The site on this bacterial DUF1330 domain-containing protein poses a problem of mixed chemistry. Its largely helical surface sets nonpolar side chains among polar and charged ones, and a binder that covers it has to make up for the water it displaces from each.

Target sequence: MTYERIMGLNVIDDAEYQKYRAGMEPILNSMGGAFGFDFRVSEVLRSKSADPINRVFTIDFPSEEVMNQFFSHPDYLILKEQYLDHAVNSRTIISMHKKSD

Starting minibinder, 75 residues: QPPPTEAEKARFRELAERLLGPENRELARRLFEKVVKSPMLFRAWFRYLQRLEAGGYDDRAAARLVRDAKAAVSQ

Computed backbone of the complex, before any changes:
């Protein structure tokens, strides 16, 4: 059983976003999480959100509890503040759901 | 990650209350209650608080701590 989070982002500073990814991914992996898919968006044809989306990705976690722990981890929060908060203009949660194994 | 001892829990609560300040006493309480449920989170947060105490604590670090604590209790 895994828990999947699907995100759409408006990335406005690619270099800073990459610094965020480089810092956060080892933390994510150490907790059993991993990215699944990661796309640059060439064109949005339909969206429920008014926010632009130019990046879509998924993250899988061993459980919802692990997901909550990851986003509460102080090392993650430092990276978010340093890089993510100004590299990304908006964030859209497309879906969060349990996956059967 | 071993579960925190009672001494470590008491030290955590004292550090969180002191570093977050009297205006954030409820936030400090909620932070402890959130992280004590996970030995991994407890150790990571305890290390963060200990480093702030040791490293010279200014207004930017204080504001960051408040924001991080609010984010953690909201998860």
């Amino acid at each position: 059983m895994t828990y999947e989070r699907i995100m759409g982002l408006n990335v406005i500073d690619d270099a800073e976003y990459q610094k965020y990814r480089a810092g956060m991914e080892p933390i994510l992996n150490s907790m059993g999480g991993a990215f699944g898919f990661d796309f640059r968006v060439s064109e949005v044809l339909r969206s429920k959100s008014a926010d632009p989306i130019n990046r879509v990705f998924t993250i899988d976690f061993p459980s919802e509890e692990v997901m909550n722990q990851f986003f509460s981890h102080p090392d993650y929060l430092i990276l978010k503040e340093q890089y993510l908060d100004h590299a990304v203009n908006s964030r859209t949660i497309i879906s969060m759901h349990k996956k059967s194994d | 990650q071993p579960p925190p001892t009672e001494a470590e829990k008491a030290r955590f609560r004292e550090l969180a209350e002191r570093l977050l300040g009297p205006e954030n006493r409820e936030l400090a309480r909620r932070l402890f209650e959130k992280v004590v449920k996970s030995p991994m989170l407890f150790r990571a947060w305890f290390r963060y608080l200990q480093r702030l105490e040791a490293g010279g604590y200014d207004d930017r670090a204080a504001a960051r701590l408040v924001r991080d604590a609010k984010a953690a209790v909201s998860q």

All structures and all effects on binding are computed, not measured. Each design is made by mutating the reference, the best binder so far, and is compared with it.

In simulations of the complex, the Ala44Pro variant is predicted to bind about as favorably as the starting design. Proline removes a backbone NH in binder helix 3, but neither version settles into a reliable pose, so there are no contacts to compare. The start remains the reference.

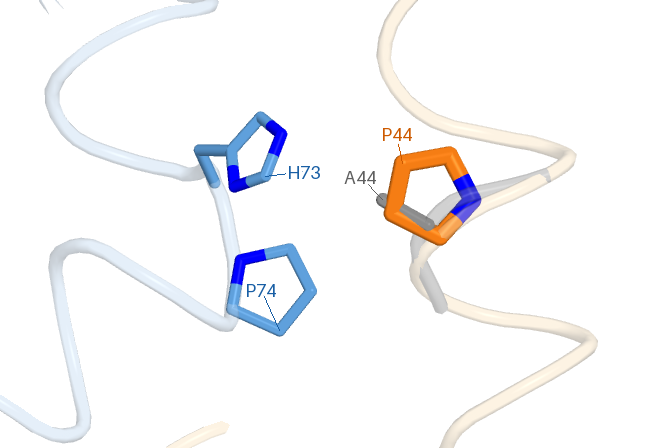
Ala44Pro near target His73 and Pro74, with the old side chain gray, the new one orange and target residues blue. The close-ups each come from a single predicted structure, whose polar contacts are dashed; the text counts only contacts that most of the models share.

If Leu41Thr + Trp45Phe + Asp68Leu is introduced, binding is predicted to weaken. The mutations shrink two hydrophobic side chains in helix 3 and remove a charge from helix 4. The binder's placement is still uncertain, leaving the loss unexplained, and the set is dropped.

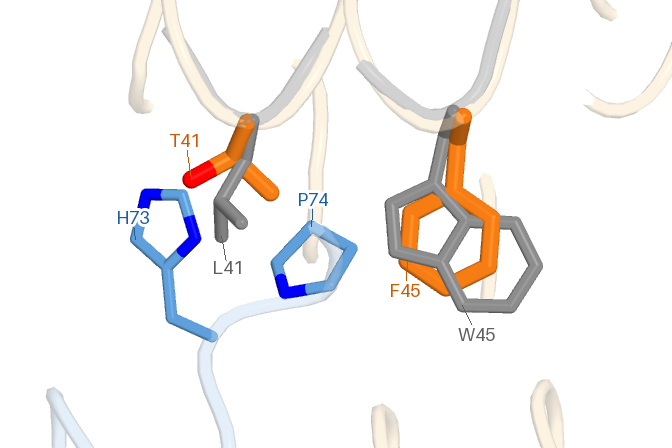
Leu41Thr and Trp45Phe near target His73 and Pro74, with the old binder laid onto the new pose.

The modeled complex suggests that Asp68Gly greatly tightens binding. The binder now has a well-defined pose, with Gly68 in helix 4 just grazing target Leu77. Since glycine offers almost nothing to pack, the gain probably comes from removing a carboxylate that is costly to bury against a nonpolar surface. This design becomes the reference.

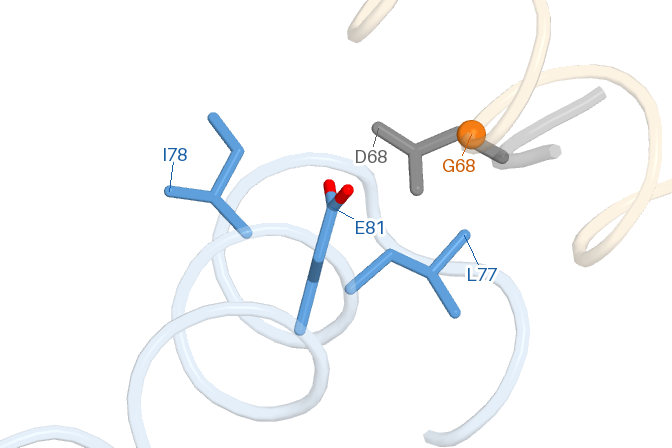
Asp68Gly with target Leu77, Ile78 and Glu81.

Mutant Arg13Gln + Met40Leu + Ala44Ser has diminished predicted binding. Position 13 in helix 1 makes no lasting contact in either form. In the loop before helix 3, Met40 lies against target Met31, Gln69 and His73, whereas the shorter leucine reaches only Met31. Ser44 keeps alanine's packing against target His73 and Pro74 and adds a hydrogen bond to that histidine. The effects cannot be separated here, and none of the mutations is kept.

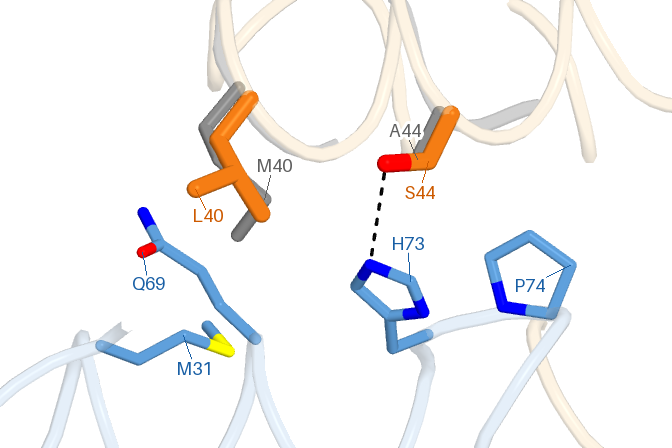
Met40Leu and Ala44Ser with target Met31, Gln69, His73 and Pro74.

If Gly68Leu is made, binding is expected to be better. Where glycine only brushes target Leu77, leucine rests against both Leu77 and Ile78, and covering this aliphatic pair plausibly accounts for the gain. Binder Lys34 also acquires a hydrogen bond to target Ser72. Leu68 joins the reference, and its benefit suggests that the earlier design containing it suffered from Leu41Thr, Trp45Phe or both.

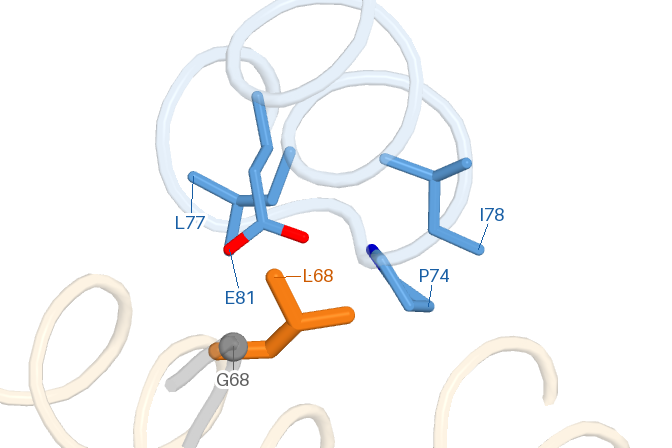
Gly68Leu with target Pro74, Leu77, Ile78 and Glu81.

The computed outcome of Met40Phe is a less stable complex. In this reference, the loop methionine touches target Met31 and Gln69. The rigid phenyl ring stays on Met31 but trades Gln69 for target His73. That exchange alone does not explain the loss. Met40 stays.

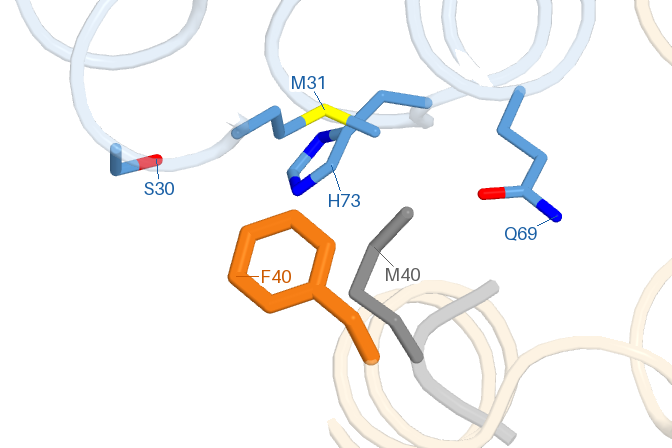
Met40Phe with target Ser30, Met31, Gln69 and His73.

In simulations, the Ser38Leu variant is predicted to bind less favorably than the reference. Ser38, in the same binder loop, sits against target Gln69 and hydrogen-bonds to it. Leucine touches target Glu65 as well as Gln69, but its side chain cannot bond to either. These polar neighbors seem to suit a hydroxyl better than a hydrocarbon, and serine is retained.

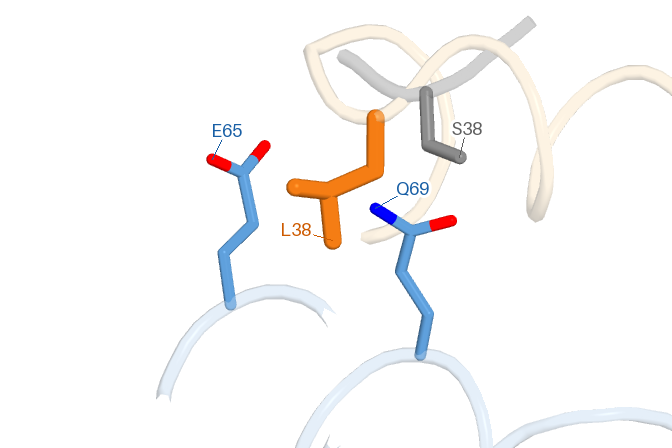
Ser38Leu beside target Glu65 and Gln69.

If Met40Gln + Arg67Asp + Ala71Tyr is introduced, binding is predicted to weaken sharply. Gln40 keeps the contact with target Met31 but loses Gln69. In helix 4, Arg67 forms a salt bridge with target Glu81, and aspartate replaces that attraction with two neighboring negative charges. Tyr71 extends alanine's contact with target Leu77 to Lys80, while binder Arg64 comes to rest on target Ile78. The charge reversal is a likely contributor, though it is not isolated. The reference stands.

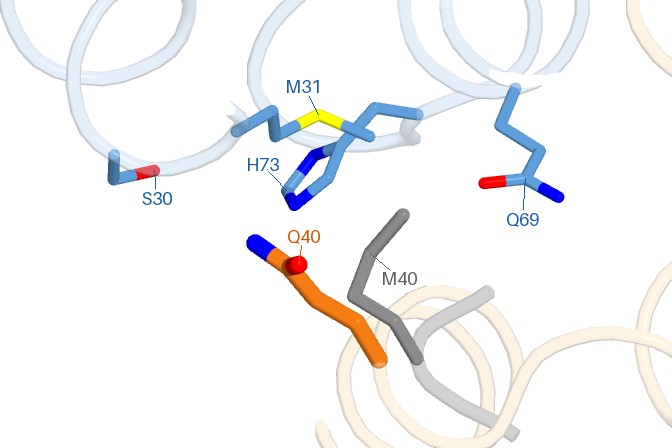
Met40Gln with target Ser30, Met31, Gln69 and His73.

The modeled complex suggests that Ala44Pro, made this time on the Leu68 reference, leaves binding essentially unchanged. Both residues nestle against target His73 and Pro74. Proline is compact and is often tolerated near the start of a helix, which may be why it fits. The reference keeps alanine.

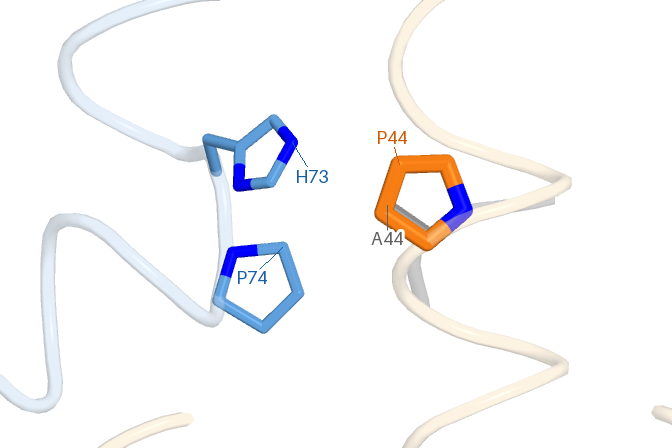
Ala44Pro beside target His73 and Pro74.

For mutant Arg13Gln, predicted binding is preserved. Neither side chain at this helix 1 position engages the target steadily, so the lost charge has no interface partner to release. The mutation is not carried forward.

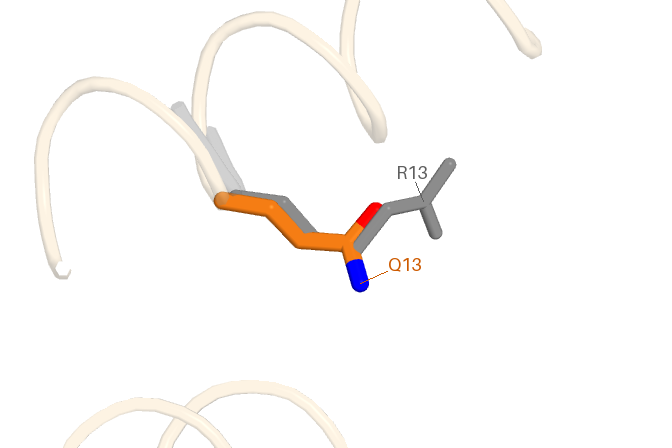
Arg13Gln, with no target residue close enough to draw.

If Ala44Tyr is made, binding is expected to be far poorer. Tyrosine still meets target His73 and Pro74 and also reaches Met31, but other contacts give way. Binder Lys34 loses its hydrogen bond to target Ser72, binder Met40 leaves target Gln69, and binder Leu41 leaves target His73. The large ring appears to wedge apart surfaces that fit closely around a small residue. It is discarded.

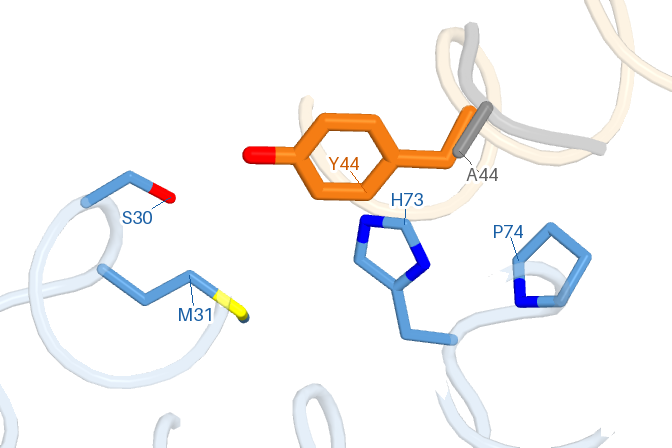
Ala44Tyr with target Ser30, Met31, His73 and Pro74.

The computed outcome of Met40Leu + Ala44Ser + Tyr57Ile is a complex of about the same stability. Again Leu40 holds target Met31 without Gln69, and Ser44 adds a hydrogen bond to target His73. Loop position 57 has no persistent contact before or after. The same leucine and serine fared worse earlier, with a different reference and third mutation, and the contacts do not settle why. The reference is unchanged.

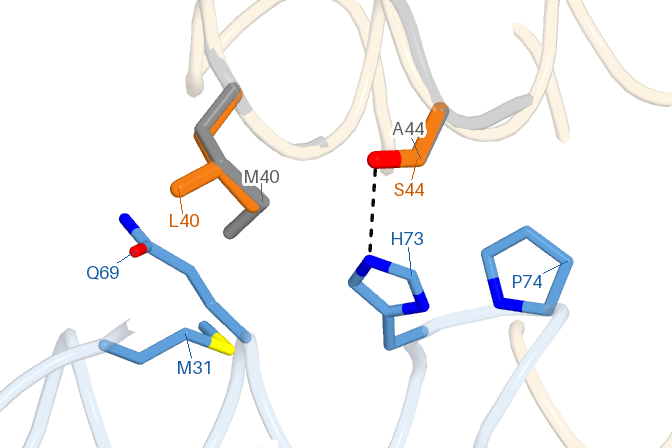
Ala44Ser and Met40Leu with target Met31, Gln69, His73 and Pro74.

In simulations, the Ala44Leu + Trp45Met + Ala72Tyr variant is predicted to bind far less favorably than the reference, and its position on the target becomes uncertain. In the reference, Trp45 of helix 3 lies on target Pro74 and hydrogen-bonds to the backbone of target Ser72, a bond that methionine's side chain cannot donate. Ala44 fits against target His73 and Pro74, and Ala72 of helix 4 skims target Ser72 and Leu77. Crowding at either alanine site or loss of the indole could be responsible. All three mutations are dropped.

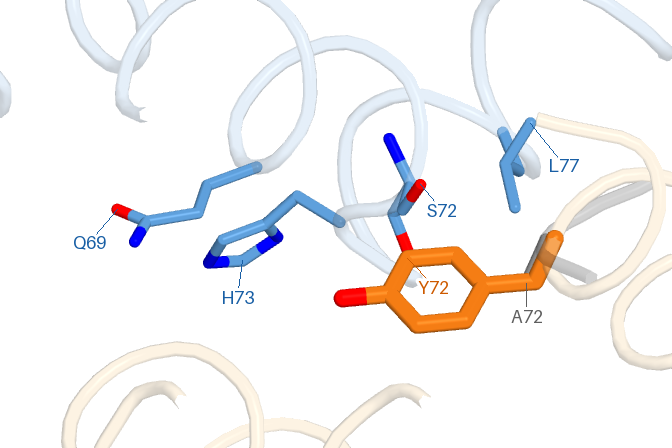
Ala72Tyr near target Gln69, Ser72, His73 and Leu77, with the variant laid onto the earlier design's pose.

If Leu41Lys + Tyr48Phe + Leu68Val is introduced, predicted binding weakens greatly. Leu41 in helix 3 covers target Ser72 and His73, whereas lysine only grazes Ser72. Phe48, farther along that helix, retains target Pro74 and Ile78, and Val68 retains target Leu77 and Ile78. Binder Lys34 loses its hydrogen bond, and binder Ser38 and Met40 lose their packing against target Gln69 and Met31, respectively. Binder Arg64 gains contact with target Ile78, and binder Gln75 bonds to the backbone of target Phe71. A charge at position 41 may be shifting the interface, but the other mutations could share the cost. The reference stands.

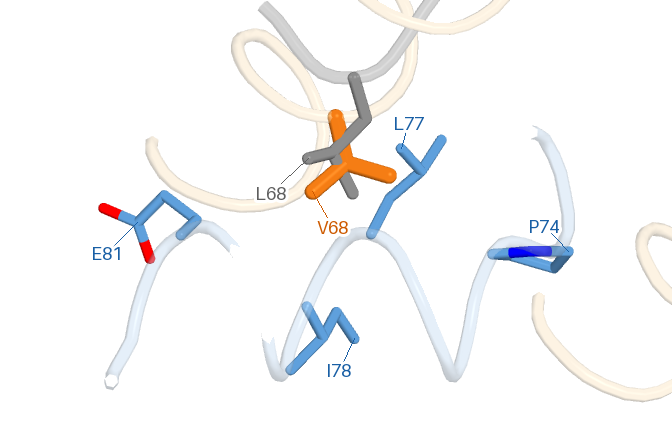
Leu68Val with target Pro74, Leu77, Ile78 and Glu81.

The modeled complex suggests that Arg67Leu + Leu68Gly + Ala72Ile loosens binding severely, leaving no dependable pose. Helix 4 gives up the charge that pairs with target Glu81 and the side chain that covers target Leu77 and Ile78, while gaining bulk near target Ser72. Gly68 supported a defined pose earlier, so one or both of its companions probably add to the damage. Nothing is kept.

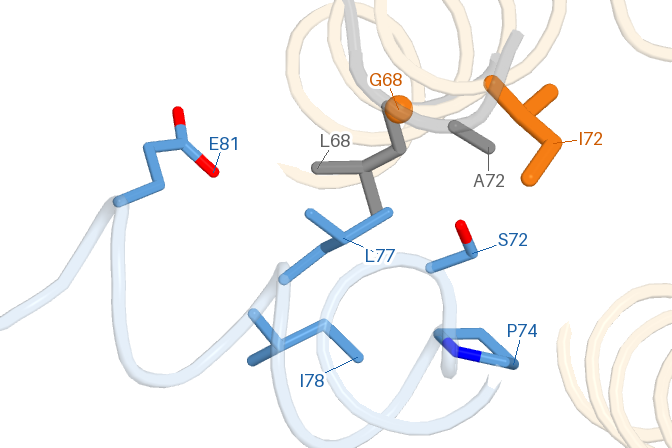
Leu68Gly and Ala72Ile with target Ser72, Pro74, Leu77, Ile78 and Glu81.

Mutant Leu41Asn + Ala44Val + Ala72Leu has greatly diminished predicted binding. Asn41 touches target Gln69 instead of Ser72 and His73, Val44 stays on target His73 and Pro74, and Leu72 presses against target Ser72. Elsewhere, binder Trp45 gains contact with target Leu77 as binder Ala71 loses it, and binder Arg64 meets target Ile78. Binder Gln75 trades packing against target Phe71 for a bond to its backbone, and binder Lys34 again releases target Ser72. Added bulk and a more polar position 41 may both contribute to this rearrangement. The design is set aside.

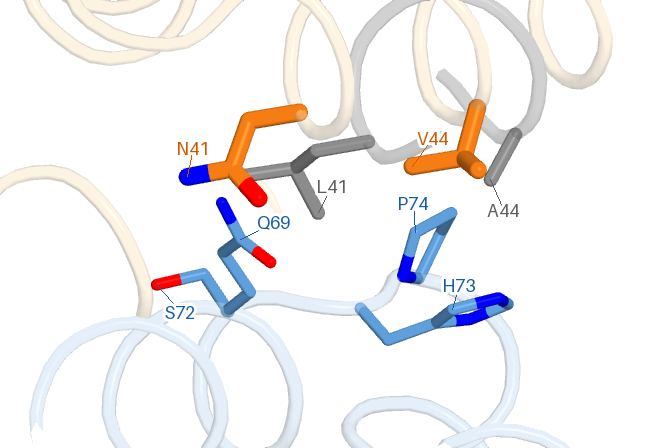
Leu41Asn and Ala44Val with target Gln69, Ser72, His73 and Pro74.

If Trp45Tyr + Tyr48Lys + Leu68Met is made, binding is expected to be poorer. Tyr45 preserves both the bond to the target Ser72 backbone and the contact with target Pro74. Lys48 also stays on Pro74, but exchanges packing against target Ile78 for a salt bridge with target Asp75. Met68 spans target Pro74, Leu77 and Ile78. The new ion pair may not repay the loss of aromatic surface and the cost of ordering flexible chains, though no single cause is isolated. The reference is retained.

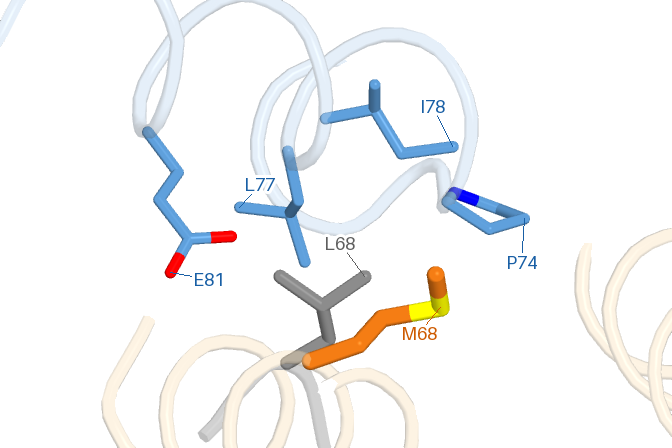
Leu68Met with target Pro74, Leu77, Ile78 and Glu81.

The computed outcome of Met40Phe + Arg43Gly + Ala44Pro is a more stable complex. Phe40 rests on target Met31 without methionine's contact to Gln69, Pro44 keeps target His73 and Pro74, and position 43 in helix 3 has no steady partner in either form. Alone, Met40Phe is unfavorable and Ala44Pro is neutral, so the gain depends on Arg43Gly or on the combination. The contacts do not explain it, although adjacent glycine and proline might reshape the start of helix 3 and seat the ring differently. All three mutations are carried forward.

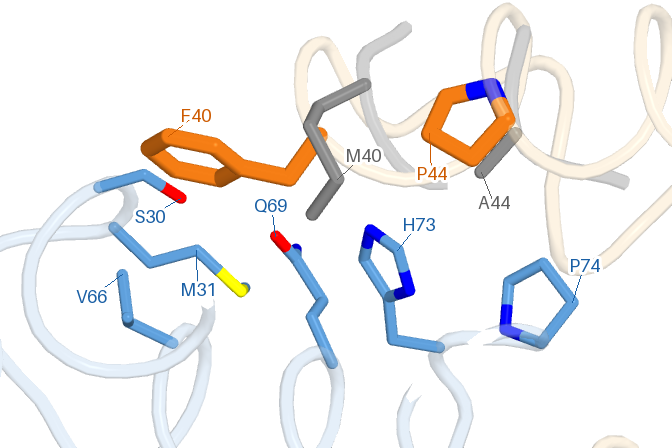
Met40Phe and Ala44Pro with target Ser30, Met31, Val66, Gln69, His73 and Pro74.

This last design is the best overall. It differs from the start by Met40Phe + Arg43Gly + Ala44Pro + Asp68Leu and is predicted to bind far better, with a well-defined interface.

Final sequence: QPPPTEAEKARFRELAERLLGPENRELARRLFEKVVKSPFLFGPWFRYLQRLEAGGYDDRAAARLVRLAKAAVSQ

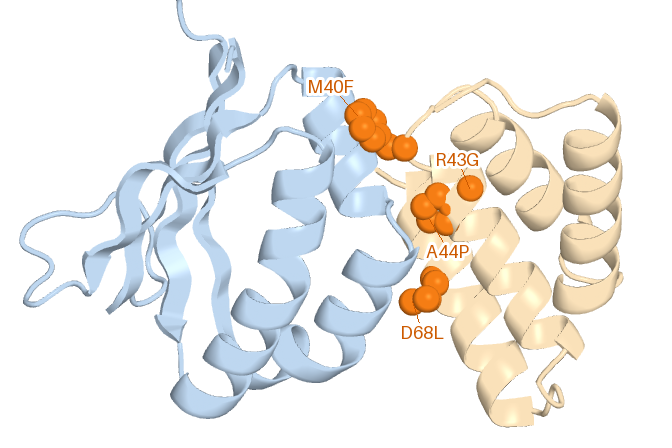
The whole final complex, with the target pale blue, the binder pale orange and side chains that differ from the start as orange spheres.

The predictions favor a binder that covers target Pro74, Leu77 and Ile78 with nonpolar surface. Leucine at binder position 68 has the most direct support, and it is joined by aromatic Trp45 and Tyr48 and small Ala71. Binder Leu41 covers target Gln69, Ser72 and His73, while position 44 calls for a compact residue such as alanine or proline. At position 40, methionine serves against target Met31, and phenylalanine is favored only in the company of Gly43 and Pro44. Polar groups complete the fit: binder Ser38 bonds to target Gln69, binder Lys34, Trp45 and the Ala72 backbone bond to target Ser72, and binder Arg67 pairs with target Glu81.

The predictions disfavor aspartate at binder position 68, a large ring at 44 and leucine in place of Ser38. On the weaker evidence of combined mutations, they also argue against polar residues at 41, loss of the positive charge at 67, loss of aromatic surface at 45 and 48, and bulk at 72. An added contact is not enough to predict tighter binding, especially when it displaces those already there.